The starting design was an antibody Fv, a heavy chain variable domain (HC) paired with a light chain variable domain (LC), and its target was an AbrB family transcriptional regulator, of which the chain used here may be a single domain. Everything said here about binding comes from computed structures and predicted rankings, not from laboratory measurements.

Target sequence: MKPAGIVRKVDQLGRIVLPKSLRNRFRMNEGDPVEILVQGDHIILERYRPRCVFCSTLDGVFEFKEKHICQECLQQVTGKE
Starting design, HC then LC: VH: EVQLQQSGAELVKPGASVKLSCTASGFISTDIDIHWVKQRPEKGLEWIGRIILQNGNIKYDPKFQDKATITADTSSNTAYLQLSSLTSEDTAVYYCAGQRTVDKEYWGQGTTLTVSS VL: DIQMTQSPASLSASVGETVTITCRASGNILGFLAWYQQKQGKSPQLLVYNANKLADGVPSRFSGSGSGTQYSLKINSLQPEDFGSYYCQHRYIAPYTFGGGTKLEIK

Predicted complex (target, then binder):
């Protein structure tokens, strides 16, 4: 009827193994950034996607020196169109 | 399961105002963006604006800046679109679209607004 | 503000054919372009983001390409479920305007 959950033990370093099927389904493979969030009594893992550090838009964002900047904020900083 | 539920159809008279709602559920936080999109019958899509629920940042298409007002209640993950001084040109389906990441968008079912004397 | 010019406005094609829809931006949008499919009476659905990346669950017969001001959506080996309307939208700097749409009809 309902699928059973997958049980894993947390190890002495606080690590837990994500099953390969879940990693593929959510595109959380080796090296991919994952955001860890808390909602009520739950821990939520979500694929991390960057936002502009200044205005938080998702759109028009590129990476510079490990920070993310949108095109609009870039134009405001440089004074260019 | 992520869902965007929009308020029901509206039939209003010219000159009135209306407030449409879009409630996001299944997202885990207030760092979602809600876009509003207009589609007139057998016409294309027009972007109205977007609010970032996390910080209240709003952008409008200038064509709608005097027509539309976007607001939100982050405690309920609800965005609102208020349309003022309604005319027949405002008769359309209004969609909301929500996202936390650029590669996934969730669209509401649309709200039909009819402006008729 | 950037305006999107989409062509053709309508297109008739048969199942199994390959079609291409184009969008031209009035200024450089640096690949910040999305494609949407809207079937009659339904909400739009994202097909492509960032010009050439397929959204989750989108069949590989769809592909996006382009840079600068010129962008295309290619649909290989059309299937019956592919008929409907298609829109481009830029996501460069607000306002995030849509193209005028392309209605893809069965011949």
């Amino acid at each position: 009827m309902k699928p059973a959950g997958i049980v894993r033990k947390v190890d002495q370093l606080g690590r837990i193994v994500l099953p390969k099927s879940l990693r593929n389904r959510f595109r959380m493979n080796e090296g991919d950034p994952v955001e860890i969030l808390v909602q009520g009594d739950h821990i939520i893992l979500e694929r991390y996607r960057p936002r502009c550090v200044f205005c938080s838009t998702l759109d028009g964002v590129f990476e510079f020196k490990e920070k993310h900047i949108c095109q609009e904020c870039l134009q405001q900083v440089t004074g260019k169109e | 399961e992520v869902q965007l539920q929009q308020s029901g159809a509206e039939l209003v008279k010219p000159g009135a105002s209306v407030k449409l709602s879009c409630t996001a559920s299944g997202f885990i936080s207030t760092d979602i963006d809600i876009h509003w999109v207009k589609q007139r019958p057998e016409k294309g899509l027009e972007w109205i604006g977007r609010i970032i629920l996390q910080n209240g940042n709003i952008k409008y298409d200038p064509k709608f800046q005097d027509k539309a007002t976007i607001t939100a209640d982050t405690s309920s993950n609800t965005a609102y679109l208020q349309l003022s001084s309604l005319t027949s040109e405002d008769t359309a389906v209004y969609y909301c679209a929500g996202q936390r990441t650029v590669d996934k968008e969730y669209w509401g079912q649309g709200t039909t607004l009819t402006v008729s004397s | 503000d950037i305006q999107m010019t989409q062509s053709p406005a309508s297109l008739s094609a048969s199942v199994g054919e390959t079609v291409t829809i184009t969008c031209r931006a009035s200024g450089n949008i640096l690949g910040f372009l999305a494609w949407y499919q809207q079937k009659q009476g339904k909400s739009p659905q994202l097909l492509v983001y960032n010009a050439n990346k397929l959204a989750d669950g989108v069949p590989s017969r769809f592909s996006g390409s382009g840079s600068g001001t010129q962008y295309s959506l290619k649909i290989n080996s059309l299937q019956p479920e592919d008929f409907g309307s298609y829109y481009c939208q830029h996501r460069y700097i607000a306002p995030y305007t849509f193209g005028g749409g392309t209605k893809l009809e069965i011949k």

Residues are numbered sequentially along each chain. The antibody sat across a strongly charged patch of the target, made of strand residues such as Glu35, Glu46 and Arg47, a loop running from Tyr48 to Gly60, and a helix carrying Gln71, Glu72 and Gln75. The HC covered the strands and much of the loop. In CDR-H1, HC Asp33 formed a salt bridge with target Arg51, and HC Ile28 packed on Leu37 and Ile44. In CDR-H2, HC Arg50 hydrogen-bonded to Thr57 and HC Lys59 paired with Glu72. In CDR-H3, HC Arg100 paired with Glu46, while HC Asp103 paired with Arg27 and Arg49. The LC held the far end of the loop and the helix: LC Arg91 formed a salt bridge with Asp59, LC Tyr96 packed on the same residue, and LC Phe32, Tyr92 and Ile93 lay against Gln71 and its neighbors. This design served as the first template.

The first design carried the substitution HC p.Asp31Trp, in CDR-H1. Its predicted affinity was about level with the template's, so the template was kept. HC Asp31 had touched target Arg51 through a backbone hydrogen bond, which any side chain can leave in place, and Trp31 kept it. The indole also packed on Arg51 and Ser56. That added contact brought no predicted gain, perhaps because HC Asp33 now lay close to target Asp59, a pairing of like charges.

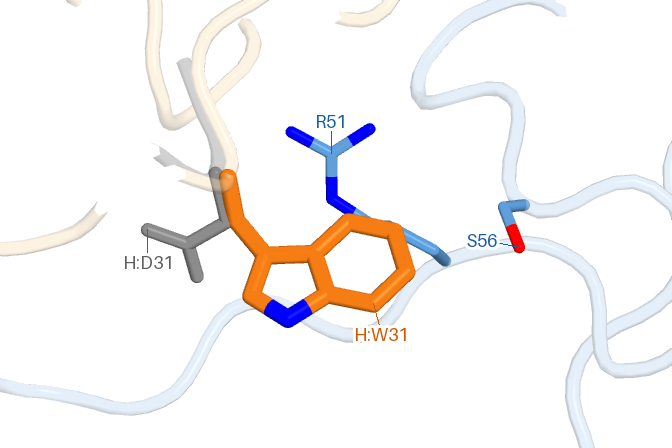
HC p.Asp31Trp beside target Arg51 and Ser56, with the old side chain in gray, the new one in orange and the target's residues in blue. These views use one predicted model apiece and draw its polar contacts as dashes; a bond that most other predictions lack is treated as absent in the text.

The second design tested HC p.Asp103Trp, in CDR-H3. Predicted affinity rose, and the substitution entered the template. HC Asp103 had made salt bridges with target Arg27 and Arg49; Trp103 gave these up and packed on Arg47 and Arg49 instead. Elsewhere, LC Asp56 gained a salt bridge with Arg27, while HC Asp31 lost its backbone hydrogen bond to Arg51. A plausible reading is that a broad aromatic ring suited this arginine-rich surface, with LC Asp56 still supplying a negative charge for Arg27.

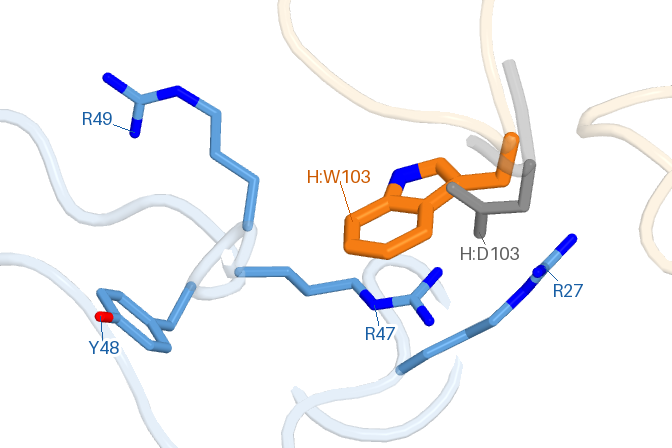
HC p.Asp103Trp among target Arg27, Arg47, Tyr48 and Arg49.

The third design combined HC p.Ile32Val, in CDR-H1, with LC p.Arg91Tyr, in CDR-L3. Against the template, predicted affinity fell. HC residue 32 made only slight contact with target Arg51 both before and after. LC Arg91 had packed on Asp59, formed a salt bridge with it, and shared a backbone-to-backbone hydrogen bond with Gly60. Tyr91 kept the packing and the backbone bond but, having no positive charge, lost the salt bridge. HC Arg50 also lost its hydrogen bond to Thr57. The missing charge pair is the likeliest cause, though this design alone cannot separate the two substitutions. Neither was kept.

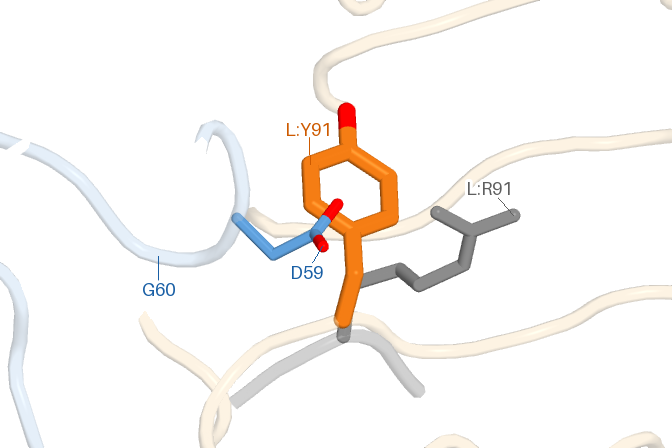
LC p.Arg91Tyr beside target Asp59 and Gly60.

The fourth design introduced LC p.Leu30Gly, in CDR-L1, and predicted affinity stayed about where it was. The template did not change. LC Leu30 had only brushed against target Gln71, and Gly30, with no side chain to offer, made no lasting contact. Since so little was touching to begin with, there was probably little to lose.

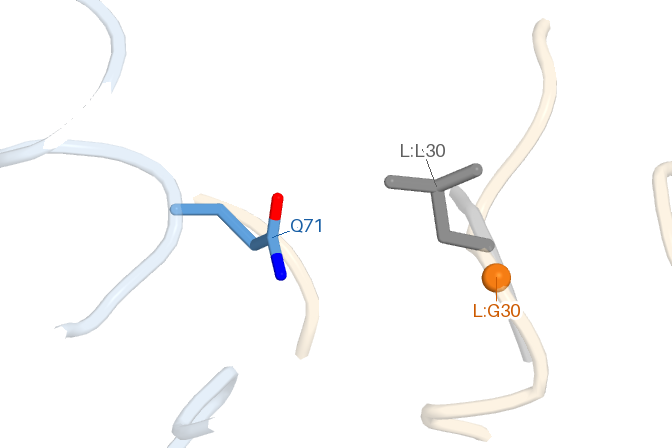
LC p.Leu30Gly near target Gln71.

The fifth design carried LC p.Ala94Ser, in CDR-L3. This too left predicted affinity essentially unchanged, and the template stood. LC Ala94 had no lasting contact with the target, whereas Ser94 formed a hydrogen bond to Glu72 on the helix. The new bond is chemically sensible, yet it did not improve the ranking; one more polar contact at the rim may be worth little.

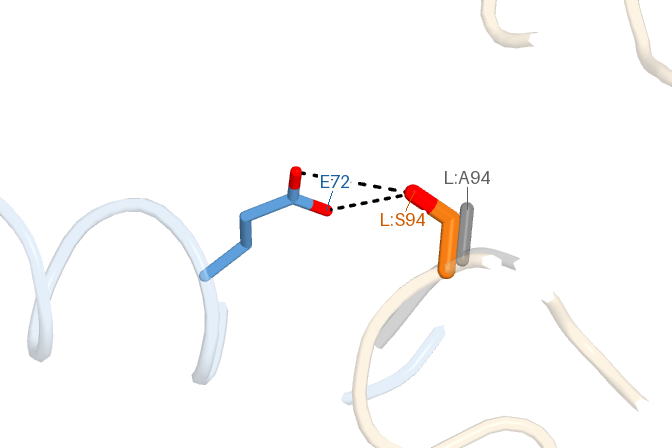
LC p.Ala94Ser near target Glu72.

The sixth design paired HC p.Ile28Thr, in CDR-H1, with HC p.Gln99Glu, in CDR-H3. Predicted affinity increased, and both substitutions joined the template. HC Ile28 had packed on target Leu37 and Ile44; Thr28 gave that up for a light touch on Gln39. HC Gln99 had packed on Leu58. Glu99 kept that packing and added a salt bridge with Arg49, although it also lay near the like-charged Asp59. Around them, HC Gln54 gained a hydrogen bond to Arg51 and HC Thr101 a backbone-to-backbone one with Arg49, while HC Arg100 lost its salt bridge with Glu46. The new charge pair with Arg49 offers a reasonable explanation, but the two substitutions were never tested apart, so the gain belongs to the pair.

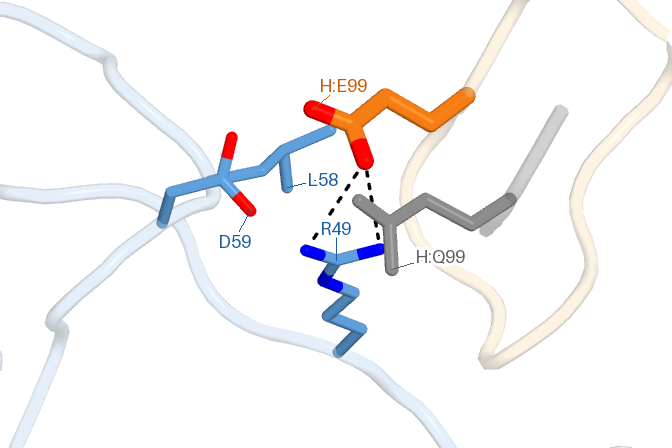
HC p.Gln99Glu beside target Arg49, Leu58 and Asp59.

The seventh design changed a framework residue next to CDR-L2, with LC p.Tyr49Gln. Predicted affinity rose again, and Gln49 became part of the template. The local contacts do not explain this: LC Tyr49 had hydrogen-bonded to target Arg27 and Arg47, whereas Gln49 made only marginal contact with Arg49. The changes farther away were mixed. HC Thr28 gained a hydrogen bond to Glu46, HC Asp33 packed on Leu58, and HC Asn55 hydrogen-bonded to Ser56, but HC Gln54 lost its bond to Arg51 and HC Thr101 its backbone bond with Arg49. The smaller side chain may have let the HC settle differently, but that is only a possibility.

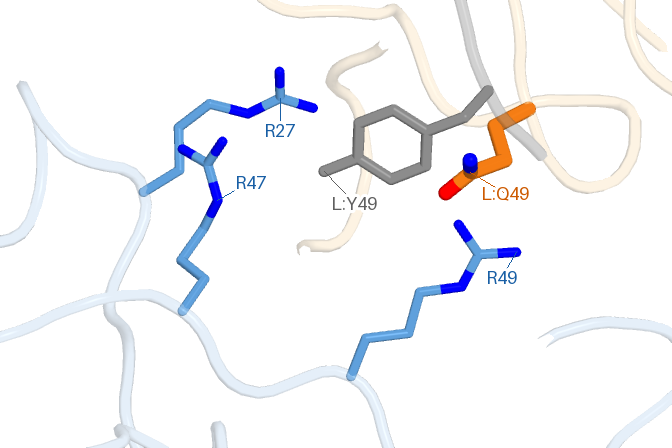
LC p.Tyr49Gln among target Arg27, Arg47 and Arg49.

The eighth design substituted HC p.Gln54Met, in CDR-H2, with predicted affinity again about equal to the template's. The substitution was not carried forward. In the current template HC Gln54 had no lasting contact with the target, and Met54 found none either. Exchanging a polar side chain for a greasy one therefore appeared to matter little here.

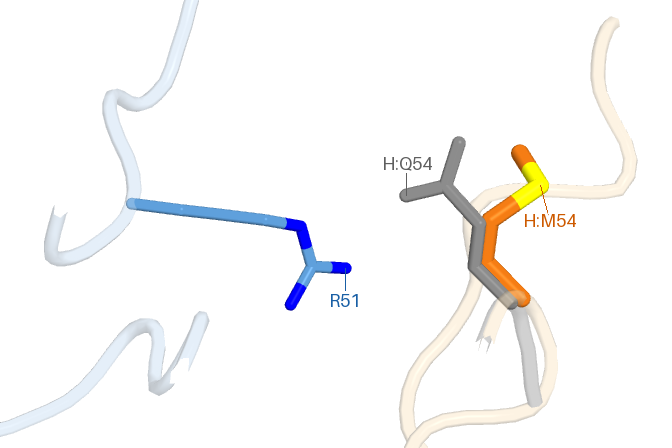
HC p.Gln54Met near target Arg51.

The ninth design had HC p.Arg100His, in CDR-H3. Predicted affinity fell sharply, and Arg100 was retained. In the template this arginine formed salt bridges with target Glu35 and Glu46. His100 formed neither and only grazed Arg49 and Leu58. Other contacts went too: HC Asp31 lost a salt bridge with Arg51, HC Thr28 its hydrogen bond to Glu46, and HC Asp33 its packing on Leu58. Histidine is shorter than arginine and often uncharged, so it was probably a poor partner for two acidic residues.

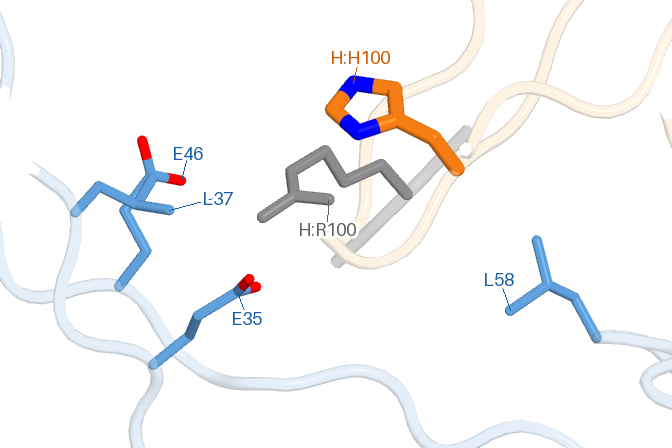
HC p.Arg100His near target Glu35, Leu37, Glu46 and Leu58.

The tenth design returned to CDR-H1 with HC p.Ile32Tyr. Predicted affinity hardly moved, and the template was left alone. Ile32 and Tyr32 alike made only slight contact with target Arg51, so the larger aromatic side chain gained no real hold. HC Asn57 lost its side-chain hydrogen bond to the backbone of Cys55, without a visible cost in the ranking.

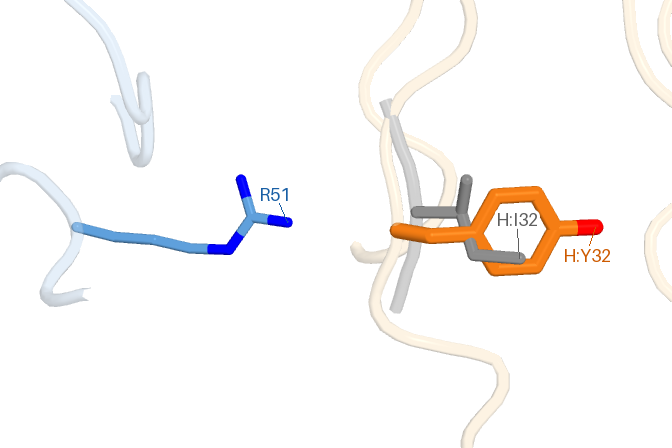
HC p.Ile32Tyr near target Arg51.

The eleventh design placed a small polar residue in CDR-L3, with LC p.Arg91Ser. Its predicted affinity decreased relative to the template, which kept Arg91. Ser91 still packed on target Asp59 and kept the backbone-to-backbone hydrogen bond with Gly60, but the salt bridge with Asp59 was gone. So was an awkward closeness between Arg91 and the like-charged Arg49, and that relief did not compensate. With this substitution made alone, the result supports the idea that a positive charge facing Asp59 matters. Some HC contacts shifted as well, including the loss of HC Asn55's hydrogen bond to Ser56.

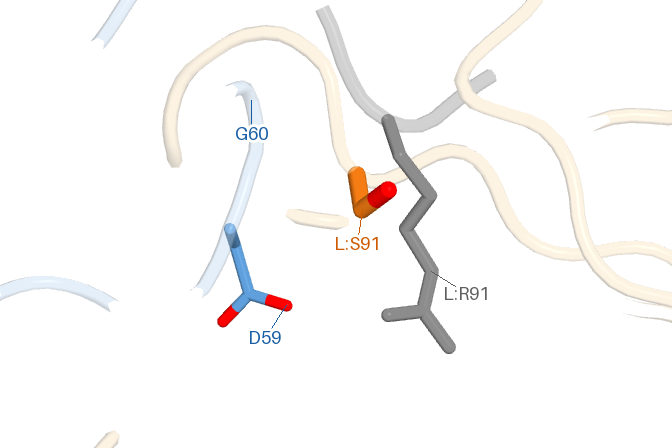
LC p.Arg91Ser beside target Asp59 and Gly60.

The twelfth design joined HC p.Asn55Phe, in CDR-H2, to HC p.Trp103Tyr, in CDR-H3. Together they left predicted affinity about the same, and neither was adopted. HC Asn55 had hydrogen-bonded to target Ser56, while Phe55 packed on it. Tyr103 packed on Arg27 and Arg47, just as Trp103 had in the template. One kind of contact replaced another at the first position and an aromatic ring remained at the second, which may be why the pair came out even.

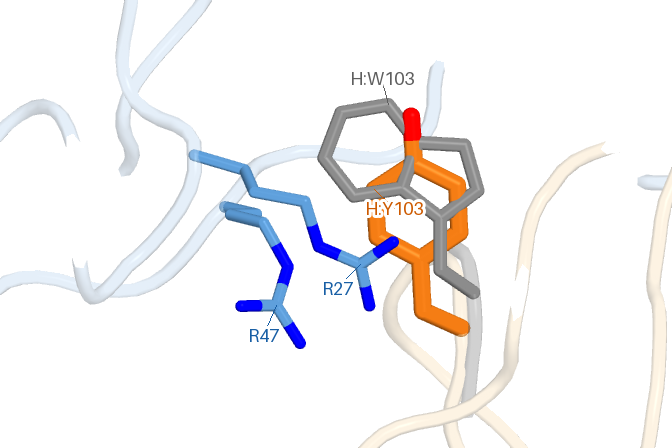
HC p.Trp103Tyr beside target Arg27 and Arg47.

The thirteenth design combined LC p.Gln49Arg with LC p.Ala55Leu, in and beside CDR-L2. Predicted affinity dropped by a large margin, and both were set aside. LC Gln49 had made marginal contact with target Arg49; Arg49 of the LC instead set a positive charge close to that positive residue. LC Ala55 had lightly touched Arg27, and Leu55 had no lasting contact. Repulsion between the two arginines is a plausible cause, but the substitutions came together, so their shares are unknown.

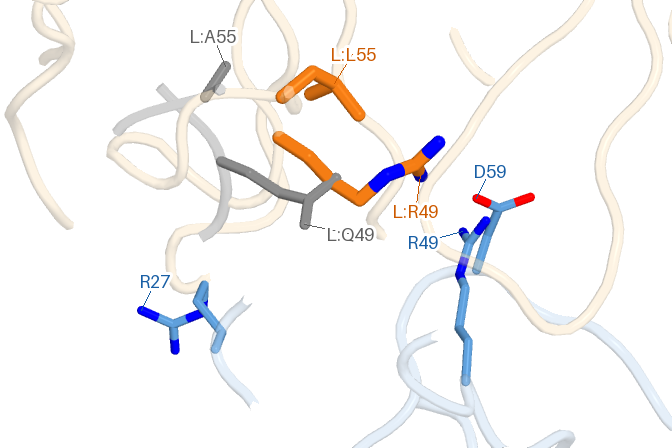
LC p.Gln49Arg and LC p.Ala55Leu near target Arg27, Arg49 and Asp59.

The fourteenth design replaced an aromatic residue with an acidic one, LC p.Tyr96Glu, in CDR-L3. Predicted affinity fell, and Tyr96 stayed. The tyrosine had packed on target Asp59. Glu96 still packed there, but brought its negative charge up against another, which probably disfavored the contact. HC Arg50 also lost its hydrogen bond to Thr57, and HC Thr28 its bond to Glu46.

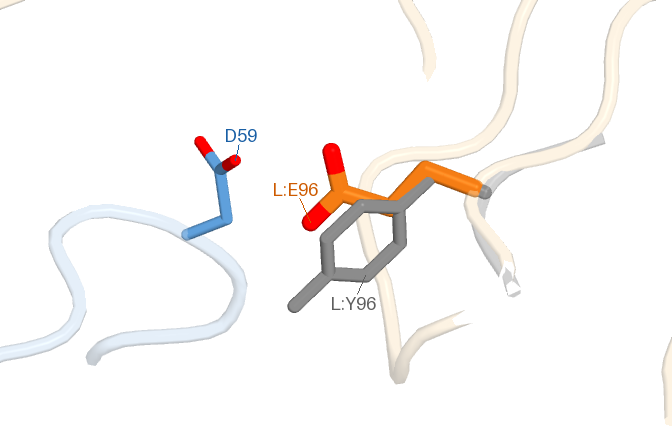
LC p.Tyr96Glu beside target Asp59, with the old binder laid onto the new pose.

The fifteenth design paired HC p.Asp33Lys, in CDR-H1, with LC p.Leu54Ile, in CDR-L2. Predicted affinity fell steeply, and the template was unchanged. HC Asp33 had formed a salt bridge with target Arg51 and packed on Leu58, while LC Leu54 had given a backbone hydrogen bond to Arg27. For the new residues the model offered no placement reliable enough to read contacts from. Putting a positive lysine where an acid had faced Arg51 is a likely source of trouble, though the LC substitution cannot be excluded.

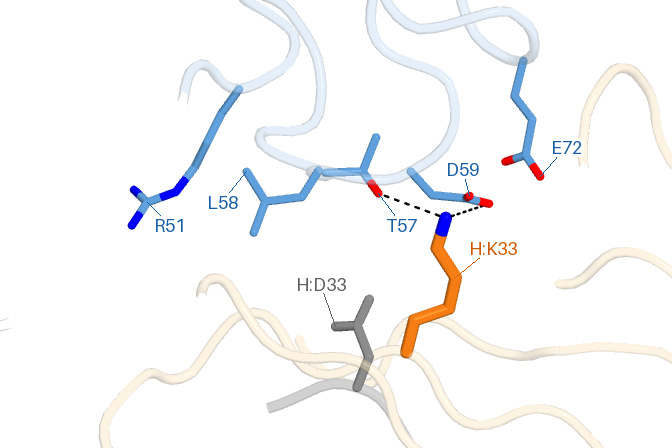
HC p.Asp33Lys near target Arg51, Thr57, Leu58, Asp59 and Glu72.

The best design overall was therefore the template that emerged from the seventh design, carrying HC p.Ile28Thr, HC p.Gln99Glu, HC p.Asp103Trp and LC p.Tyr49Gln. Its predicted affinity was far higher than the starting design's, and its interface was modelled with confidence.

Final design, HC then LC: VH: EVQLQQSGAELVKPGASVKLSCTASGFTSTDIDIHWVKQRPEKGLEWIGRIILQNGNIKYDPKFQDKATITADTSSNTAYLQLSSLTSEDTAVYYCAGERTVWKEYWGQGTTLTVSS VL: DIQMTQSPASLSASVGETVTITCRASGNILGFLAWYQQKQGKSPQLLVQNANKLADGVPSRFSGSGSGTQYSLKINSLQPEDFGSYYCQHRYIAPYTFGGGTKLEIK

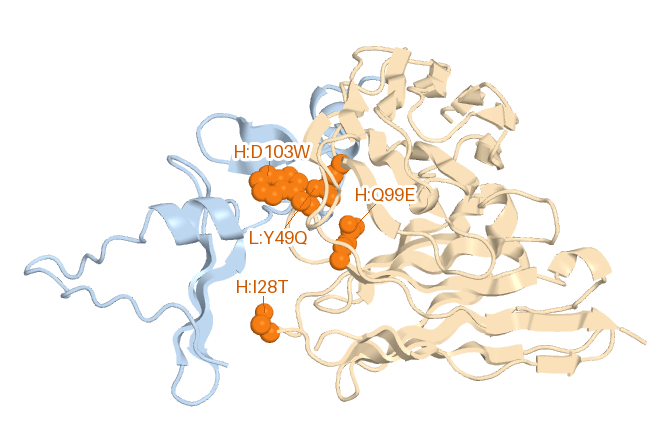
The whole final complex, with the target in pale blue, the binder in pale orange and the side chains that differ from the start shown as orange spheres.

Taken together, the predictions favored a binder that answers this target's charges with opposite ones. At HC 100, they favored arginine, facing Glu35 and Glu46; histidine was far worse. At LC 91, they favored arginine, facing Asp59; serine alone lowered the prediction, as did tyrosine alongside a second substitution. At HC 33, an acid facing Arg51 looked important, although lysine was tested only in company. HC Glu99, paired with Arg49, arrived in a favorable design together with HC Thr28, so its own worth is unproven.

Aromatic side chains also had their places. At HC 103, tryptophan over the arginines was predicted to be better than aspartate, and tyrosine held level when combined with HC Phe55. At LC 96, tyrosine against Asp59 was preferred to glutamate. At LC 49, glutamine was favored over tyrosine for reasons the contacts leave open, and arginine appeared in a much weaker pair.

What to avoid, on these predictions, is removing a charge that has an opposite partner, or setting a like charge against Arg49, Arg51 or Asp59 without compensation. HC Glu99 shows that such closeness can be tolerated when the same residue also has an opposite charge to pair with. Positions with little contact, such as HC 32, HC 54 and LC 30, gave little response when changed alone, and a new hydrogen bond from LC 94 did not help either. The predictions thus favor protecting the central charge pairs first, then fitting aromatic surface over the arginines.